Biochemist: The target is a TPR-repeat protein from Methanothrix harundinacea: MKRPSEALDCYDVAAGIDPTDGAVWRNRGTILQSLGRLEEAVESYDRALAIDPASADLWYIRGTALDGLMRHEEAIESYDSALAINPGDARSWNRKGDAFYKLGQHRKAVECYDKFIELSSR

The starting binder is an antibody Fv: VH: EVKLEESGGGLVQPGGSMKLSCAASGFDFSNSRMDWVRQSPEKGLEWVAEIVSKSMNYAIHYAESVKGRFTVSRDDSKSSVYLQMNSLRAEDTGIYYCSGPTLKYWGQGTLVTVSA VL: QVVLTQSPGIMSASPGEKVTITCSASSSLIQLYWFQQKPGTSPKLWIYSASNLASGVPARFRGSGSGTSYSLTISRMEAEDAATYYCQQNFQYPKTFGGGTKLEIK

Modelled complex:
Amino acid sequence: MKRPSEALDCYDVAAGIDPTDGAVWRNRGTILQSLGRLEEAVESYDRALAIDPASADLWYIRGTALDGLMRHEEAIESYDSALAINPGDARSWNRKGDAFYKLGQHRKAVECYDKFIELSSR
Amino acid sequence: EVKLEESGGGLVQPGGSMKLSCAASGFDFSNSRMDWVRQSPEKGLEWVAEIVSKSMNYAIHYAESVKGRFTVSRDDSKSSVYLQMNSLRAEDTGIYYCSGPTLKYWGQGTLVTVSA
Amino acid sequence: QVVLTQSPGIMSASPGEKVTITCSASSSLIQLYWFQQKPGTSPKLWIYSASNLASGVPARFRGSGSGTSYSLTISRMEAEDAATYYCQQNFQYPKTFGGGTKLEIK
Repeated sequence: MKRPSEALDCYDVAAGIDPTDGAVWRNRGTILQSLGRLEEAVESYDRALAIDPASADLWYIRGTALDGLMRHEEAIESYDSALAINPGDARSWNRKGDAFYKLGQHRKAVECYDKFIELSSR
Repeated sequence: EVKLEESGGGLVQPGGSMKLSCAASGFDFSNSRMDWVRQSPEKGLEWVAEIVSKSMNYAIHYAESVKGRFTVSRDDSKSSVYLQMNSLRAEDTGIYYCSGPTLKYWGQGTLVTVSA
Repeated sequence: QVVLTQSPGIMSASPGEKVTITCSASSSLIQLYWFQQKPGTSPKLWIYSASNLASGVPARFRGSGSGTSYSLTISRMEAEDAATYYCQQNFQYPKTFGGGTKLEIK
């Protein structure tokens, strides 16, 4: 209602001024996600990734938005892209496990959770 | 770096109510499932409840022994999970731990004593 | 509900002795965890998915088993291994723990 909608208006203006600024698209996506506008959030993250595809964190948050849309196979692909950049990202393993669990693929979920445990224990 | 800190335990009479809190930091709390686990000398470790992330619909599961009496909830803006305990019984006495995801991280626990 | 039955409930072992504790499940499991707990502390994840040692766990520990039958083995008991060990399954609701095995040093 209040502050997120005002922030979104600011980022819409900023994207109009410089549509090649990946940080603007990423921040726009996070505001949209906080508002529950998940399809638009994914579109904003995709614009940010087109500018800088080597951001593991951005692939990760895109995956969380896709999970929120119940698009769990696509979320897993997004987490895999994050893991290709940063294989040590325990967060992505945990979320991938949750996505596989939701899809009923319990053995694959266990494999992901095992990686999460391994990387978190250090 | 990871920290889970339970609070809100204490002495309560049978039939009473109590709300436990767990403050989390050092991991991606808002995207993580969280559990409450309790421990007593008589029963050892006993899983109590689980709450999953918003993107997984905040799915909730309870142990049979607490269904209808306990309510788990979370506030992601405060990185906190809560356990509202109503209609408390002597057998609910124990140390209550906040744990997750996948029971990897554990707090120090908070003691709940239900005694007349 | 999946019931996990640990055996023995209590045991003692001398330094250097081989220790085996068991966990039997009332139905087949996808995963089984082991936790170690010392008095006054929180449980620690010790072995995950039946056989993987958590970080910092001495190599003398081994987990094994599948289906309904699991074990935790210490090849040579050391004083620091005295603790209570719990098995736990995390995938079939309600999540359940075994009753624990208290391992004491002689």

Where do they meet?

Structural biologist: On a mostly helical surface, with VH around target Y60, R95, D98 and F116, and VL along target Y101, V110, D114 and I117. Numbering is sequential along each chain, and residues without a VH or VL label belong to the target. All structures and binding effects here are computed, not measured. Each step is compared with the template, the best design so far.

Biochemist: What does VH S53R do in the first step?

Structural biologist: It is predicted to weaken binding greatly. The serine in CDR-H2 hydrogen-bonds to R95, whereas the variant has no reliable pose. A long, positive side chain probably crowds and repels that arginine.

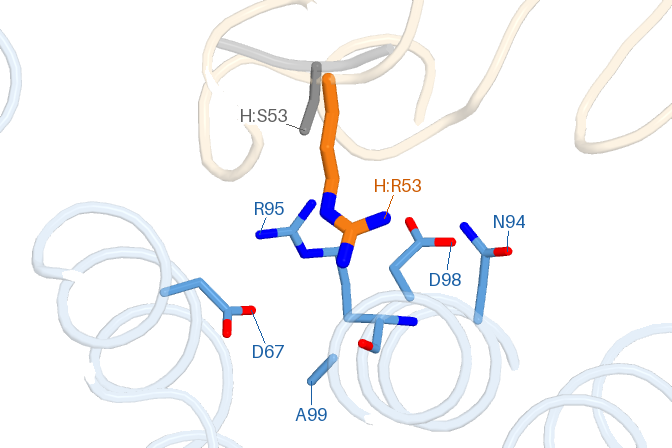
VH S53R, laid onto the template's pose near D67, R95 and D98, with the old side chain gray, the new one orange and target residues blue. Only one of the repeated predictions is pictured each time, with dashes for its possible hydrogen bonds; a bond that most other predictions lack is treated as absent in the text.

Biochemist: And VH S32N?

Structural biologist: Predicted binding is again much weaker. This CDR-H1 serine only grazes N94, and asparagine leaves the placement uncertain. So small a contact doesn't explain the loss, though the loop may lack room.

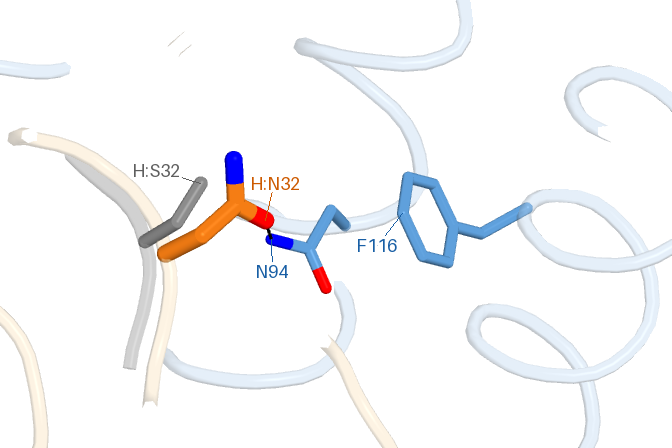
VH S32N beside N94 and F116.

Biochemist: What about VH Y105R, in CDR-H3?

Structural biologist: That is predicted to weaken binding. Tyrosine brushes F116 and S120, while arginine brushes S120 and S121. The pose shifts, and despite new bonds to N94 and Y113, VH D28 loses Y60 and R91, and VH N31 loses its backbone bond to R95.

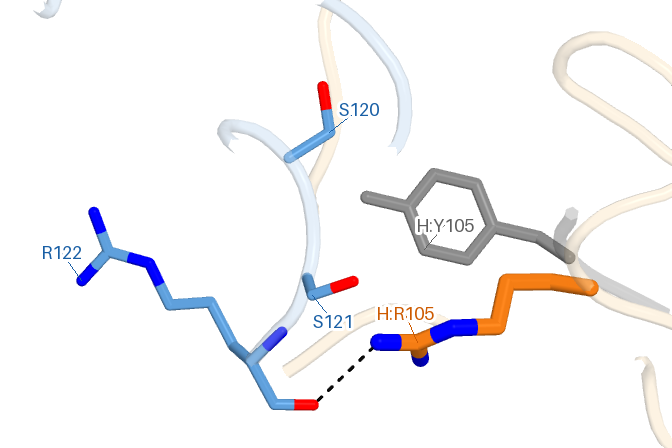
VH Y105R near S120, S121 and R122, with the old binder laid onto the new pose.

Biochemist: Suppose we take VH R33G+T102S?

Structural biologist: Together they are predicted to weaken binding sharply, and no dependable pose emerges. The mutations remove the arginine that forms a salt bridge with D98 and trim the threonine resting on Y113. Either could be responsible.

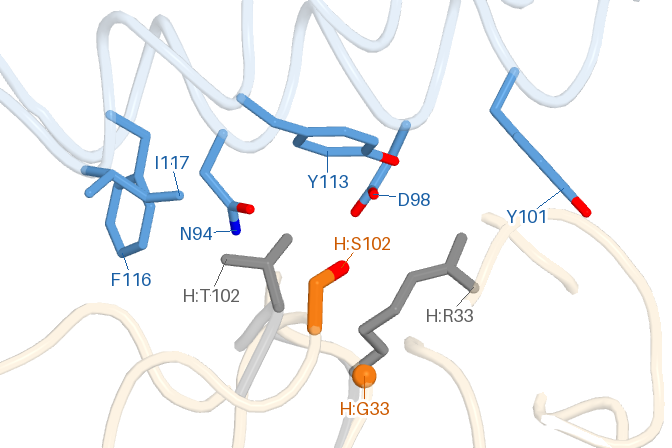
VH R33G+T102S, laid onto the template's pose near D98 and Y113.

Biochemist: How does VH N31D+M56F fare?

Structural biologist: The pair is predicted to strengthen binding and becomes the template. Where asparagine bonded to R95 through its backbone, aspartate forms a salt bridge, and it takes over the Y60 hydrogen bond from VH D28. Phenylalanine keeps methionine's contacts with D67, H72, D98, A99 and K102, while VH S55 gains a bond to the T64 backbone. This step alone can't apportion the credit.

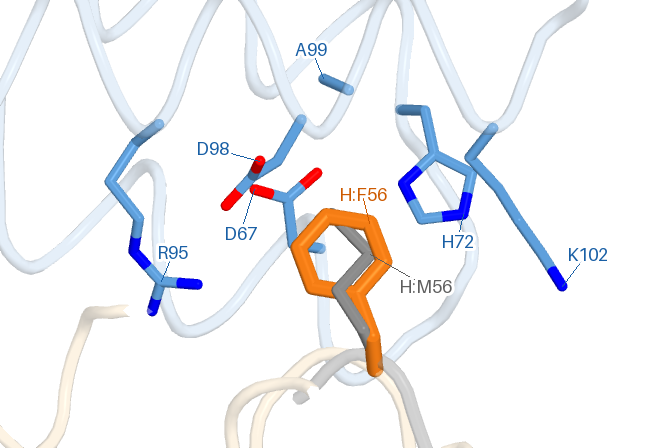
VH M56F among D67, H72, D98, A99 and K102.

Biochemist: Then what does VH F56M do by itself?

Structural biologist: The reversal is predicted to weaken binding. Methionine now reaches only D98, Y101 and K102, and the bonds from VH S53 to R95 and VH S55 to T64 disappear. The broad, rigid ring seems to seat CDR-H2 better, so it stays.

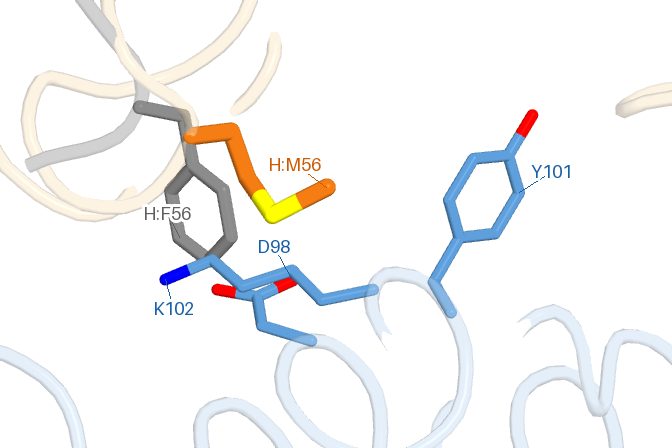
VH F56M near D98, Y101 and K102, with the old binder laid onto the new pose.

Biochemist: What happens with VL Y48I, in the framework?

Structural biologist: A large weakening of binding is predicted. Both residues lie against D114 and I117, so the contacts don't account for it. Perhaps a branched side chain covers the helix less well than a flat ring.

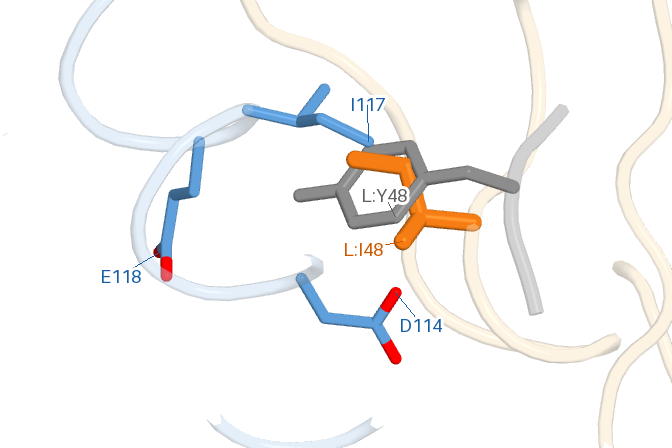
VL Y48I facing D114, I117 and E118.

Biochemist: And VH K104L+Y105K?

Structural biologist: This combination is predicted to weaken binding. Leucine gives up lysine's hydrogen bond to S121 and just skims I117 and S120. The new lysine at VH 105 finds no lasting partner, and VH P101 slips off N94. The two effects can't be separated.

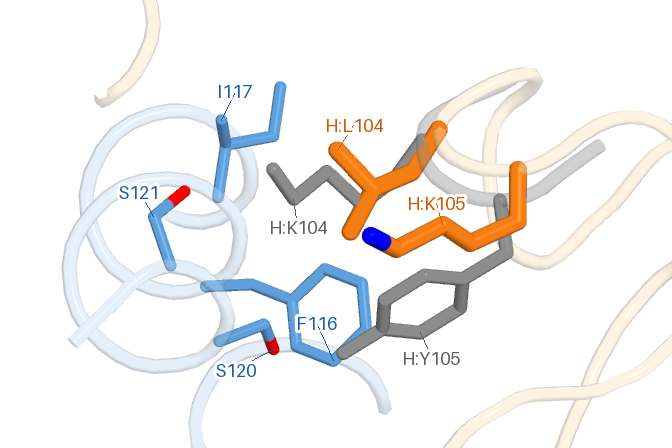
VH K104L+Y105K near F116, I117, S120 and S121.

Biochemist: What comes of VH F56H+K104T?

Structural biologist: Binding is predicted to weaken severely, with no trustworthy pose. The smaller, more polar histidine may fill the patch around A99 poorly, and threonine may be too short to reach S121, but neither is isolated.

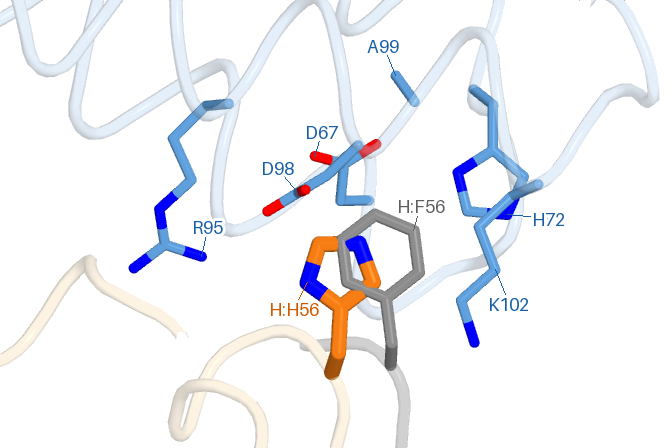
VH F56H among D67, H72, D98, A99 and K102.

Biochemist: How about VL F91M, in CDR-L3?

Structural biologist: It is predicted to strengthen binding, and joins the template. Phenylalanine touches Y101, A109, V110 and Y113; methionine touches Y101, H106 and V110. A flexible hydrophobic chain may fit between these helices more comfortably than a ring.

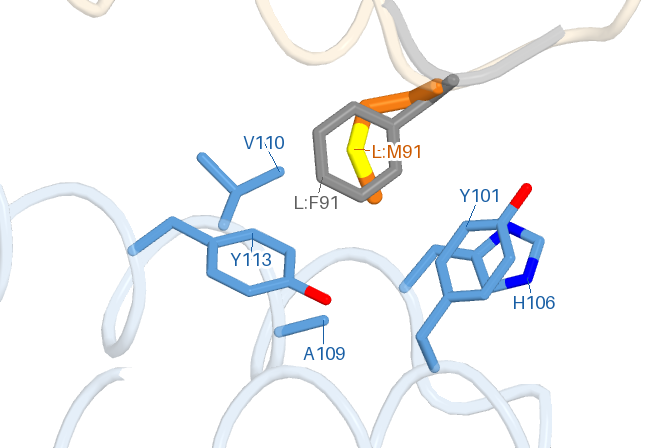
VL F91M with Y101, H106, A109, V110 and Y113.

Biochemist: What does VH T102V+Y105H change?

Structural biologist: Predicted binding is essentially unchanged, so the template stands. Valine adds F116 and I117 to threonine's Y113 contact, while histidine loses the bond that tyrosine now makes to the S121 backbone. These could cancel, or both could be minor.

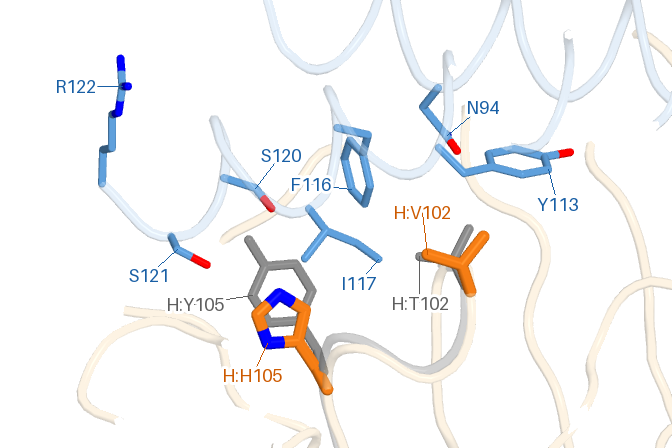
VH T102V+Y105H near Y113, F116, I117 and S121.

Biochemist: And VL Q31V, in CDR-L1?

Structural biologist: Weaker binding is predicted. Valine meets V110 just as glutamine does, but VL I30 loses V110 and VL Y33 loses I117. Branching near the backbone may nudge those neighbors away.

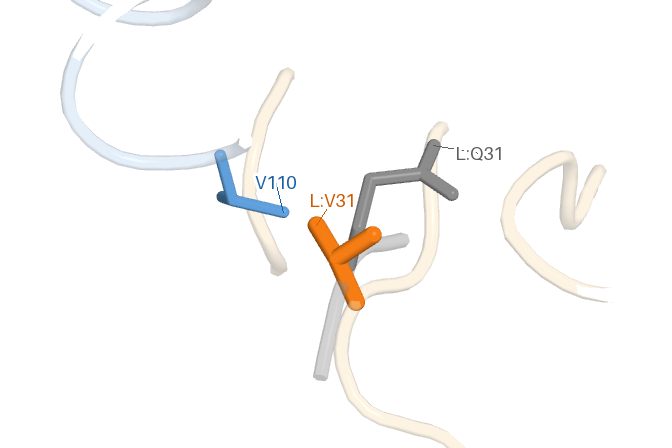
VL Q31V against V110.

Biochemist: Next door, what about VL I30Q?

Structural biologist: The mutation is predicted to weaken binding markedly. Isoleucine nestles against H106, R107 and V110, while the glutamine variant can't be placed with confidence. A polar amide probably substitutes poorly for that hydrophobic packing.

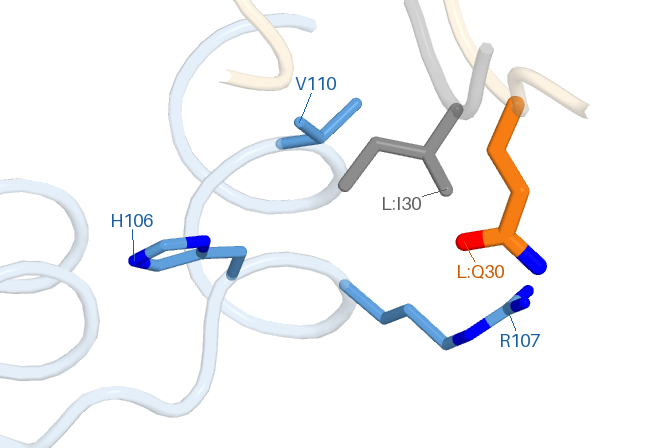
VL I30Q near H106, R107 and V110.

Biochemist: What is the effect of VH Y105F?

Structural biologist: It leaves predicted binding about the same, and the template keeps tyrosine. Phenylalanine loses the S121 backbone bond and lightly touches F116 and S120, suggesting that the hydroxyl contributes little.

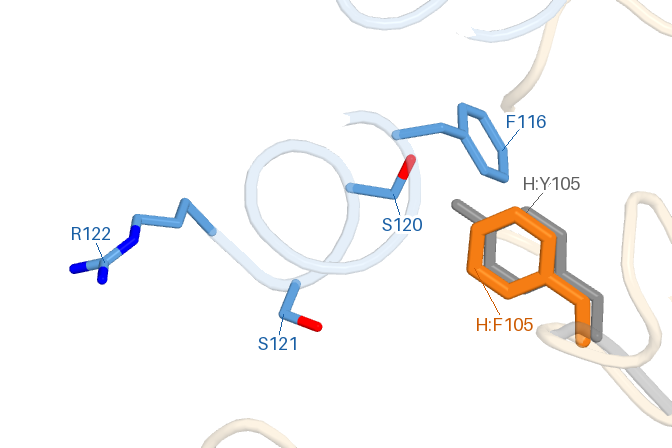
VH Y105F near F116, S120, S121 and R122.

Biochemist: And VH D31N, restoring the starting residue?

Structural biologist: This is predicted to strengthen binding, giving a new template. Asparagine keeps the packing and backbone bond with R95 but releases Y60, which bonds to VH D28 again. That arrangement may be more favorable, and it suggests that VH M56F drove the earlier pair's gain.

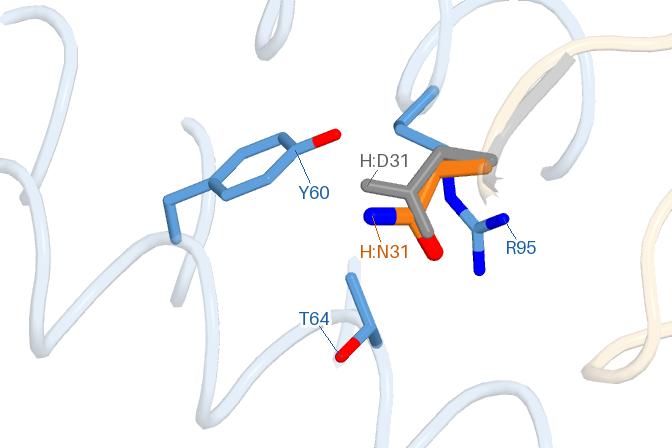
VH D31N with Y60, T64 and R95.

Biochemist: What does VH N31L do there?

Structural biologist: Leucine is predicted to weaken binding substantially. It retains the R95 contacts and adds packing on Y60 and T64, but VH S55 loses its bond to the T64 backbone. Hydrophobic bulk may intrude on this polar network.

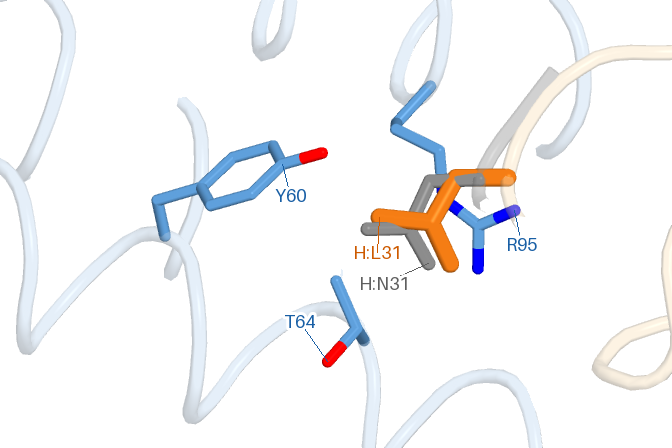
VH N31L beside Y60, T64 and R95.

Biochemist: And VL Y48F?

Structural biologist: The prediction is weaker binding, although VH K104 gains contacts with I117 and S120. Both rings rest on D114, I117 and E118, leaving the cause unclear. The hydroxyl may suit those acidic neighbors, and the larger loss with isoleucine suggests that the ring matters too.

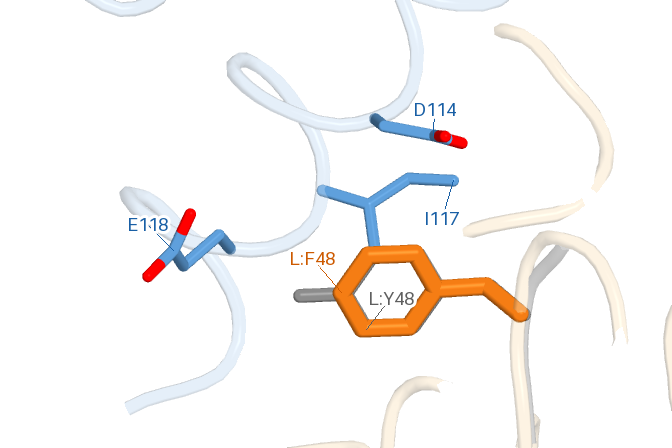
VL Y48F facing D114, I117 and E118.

Biochemist: Which design is best overall?

Structural biologist: The template carrying VH M56F and VL F91M, which has a confident modelled interface and is predicted to bind far more strongly than the start: VH: EVKLEESGGGLVQPGGSMKLSCAASGFDFSNSRMDWVRQSPEKGLEWVAEIVSKSFNYAIHYAESVKGRFTVSRDDSKSSVYLQMNSLRAEDTGIYYCSGPTLKYWGQGTLVTVSA VL: QVVLTQSPGIMSASPGEKVTITCSASSSLIQLYWFQQKPGTSPKLWIYSASNLASGVPARFRGSGSGTSYSLTISRMEAEDAATYYCQQNMQYPKTFGGGTKLEIK

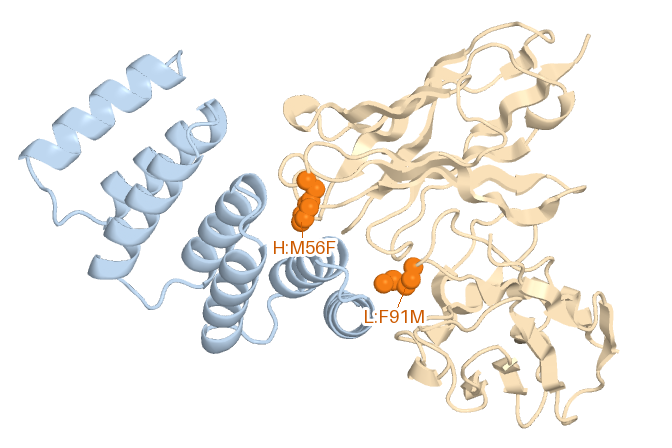
The final complex, with the target pale blue, the binder pale orange and side chains that differ from the start as orange spheres.

Biochemist: So what does this target want from a binder?

Structural biologist: Around Y60 and R95, the predictions favor compact polar side chains: VH D28, N31, S53 and S55, with a small serine at VH 32. They favor phenylalanine at VH 56, spanning D67, H72, A99 and K102. The salt bridge from VH R33 to D98 and the packing of VH T102 on Y113 look worth keeping, though neither is changed alone.

Near Y101, H106 and V110, they favor hydrophobic VL I30 and flexible VL M91, with glutamine retained at VL 31. The stretch from D114 to E118 prefers tyrosine at VL 48, while VH 105 accepts tyrosine or phenylalanine.

The predictions argue against arginine at VH 53 or 105, leucine at VH 31, glutamine at VL 30, and branched replacements at VL 31 or 48. Extra contacts alone don't ensure stronger predicted binding, particularly when a neighbor loses its own.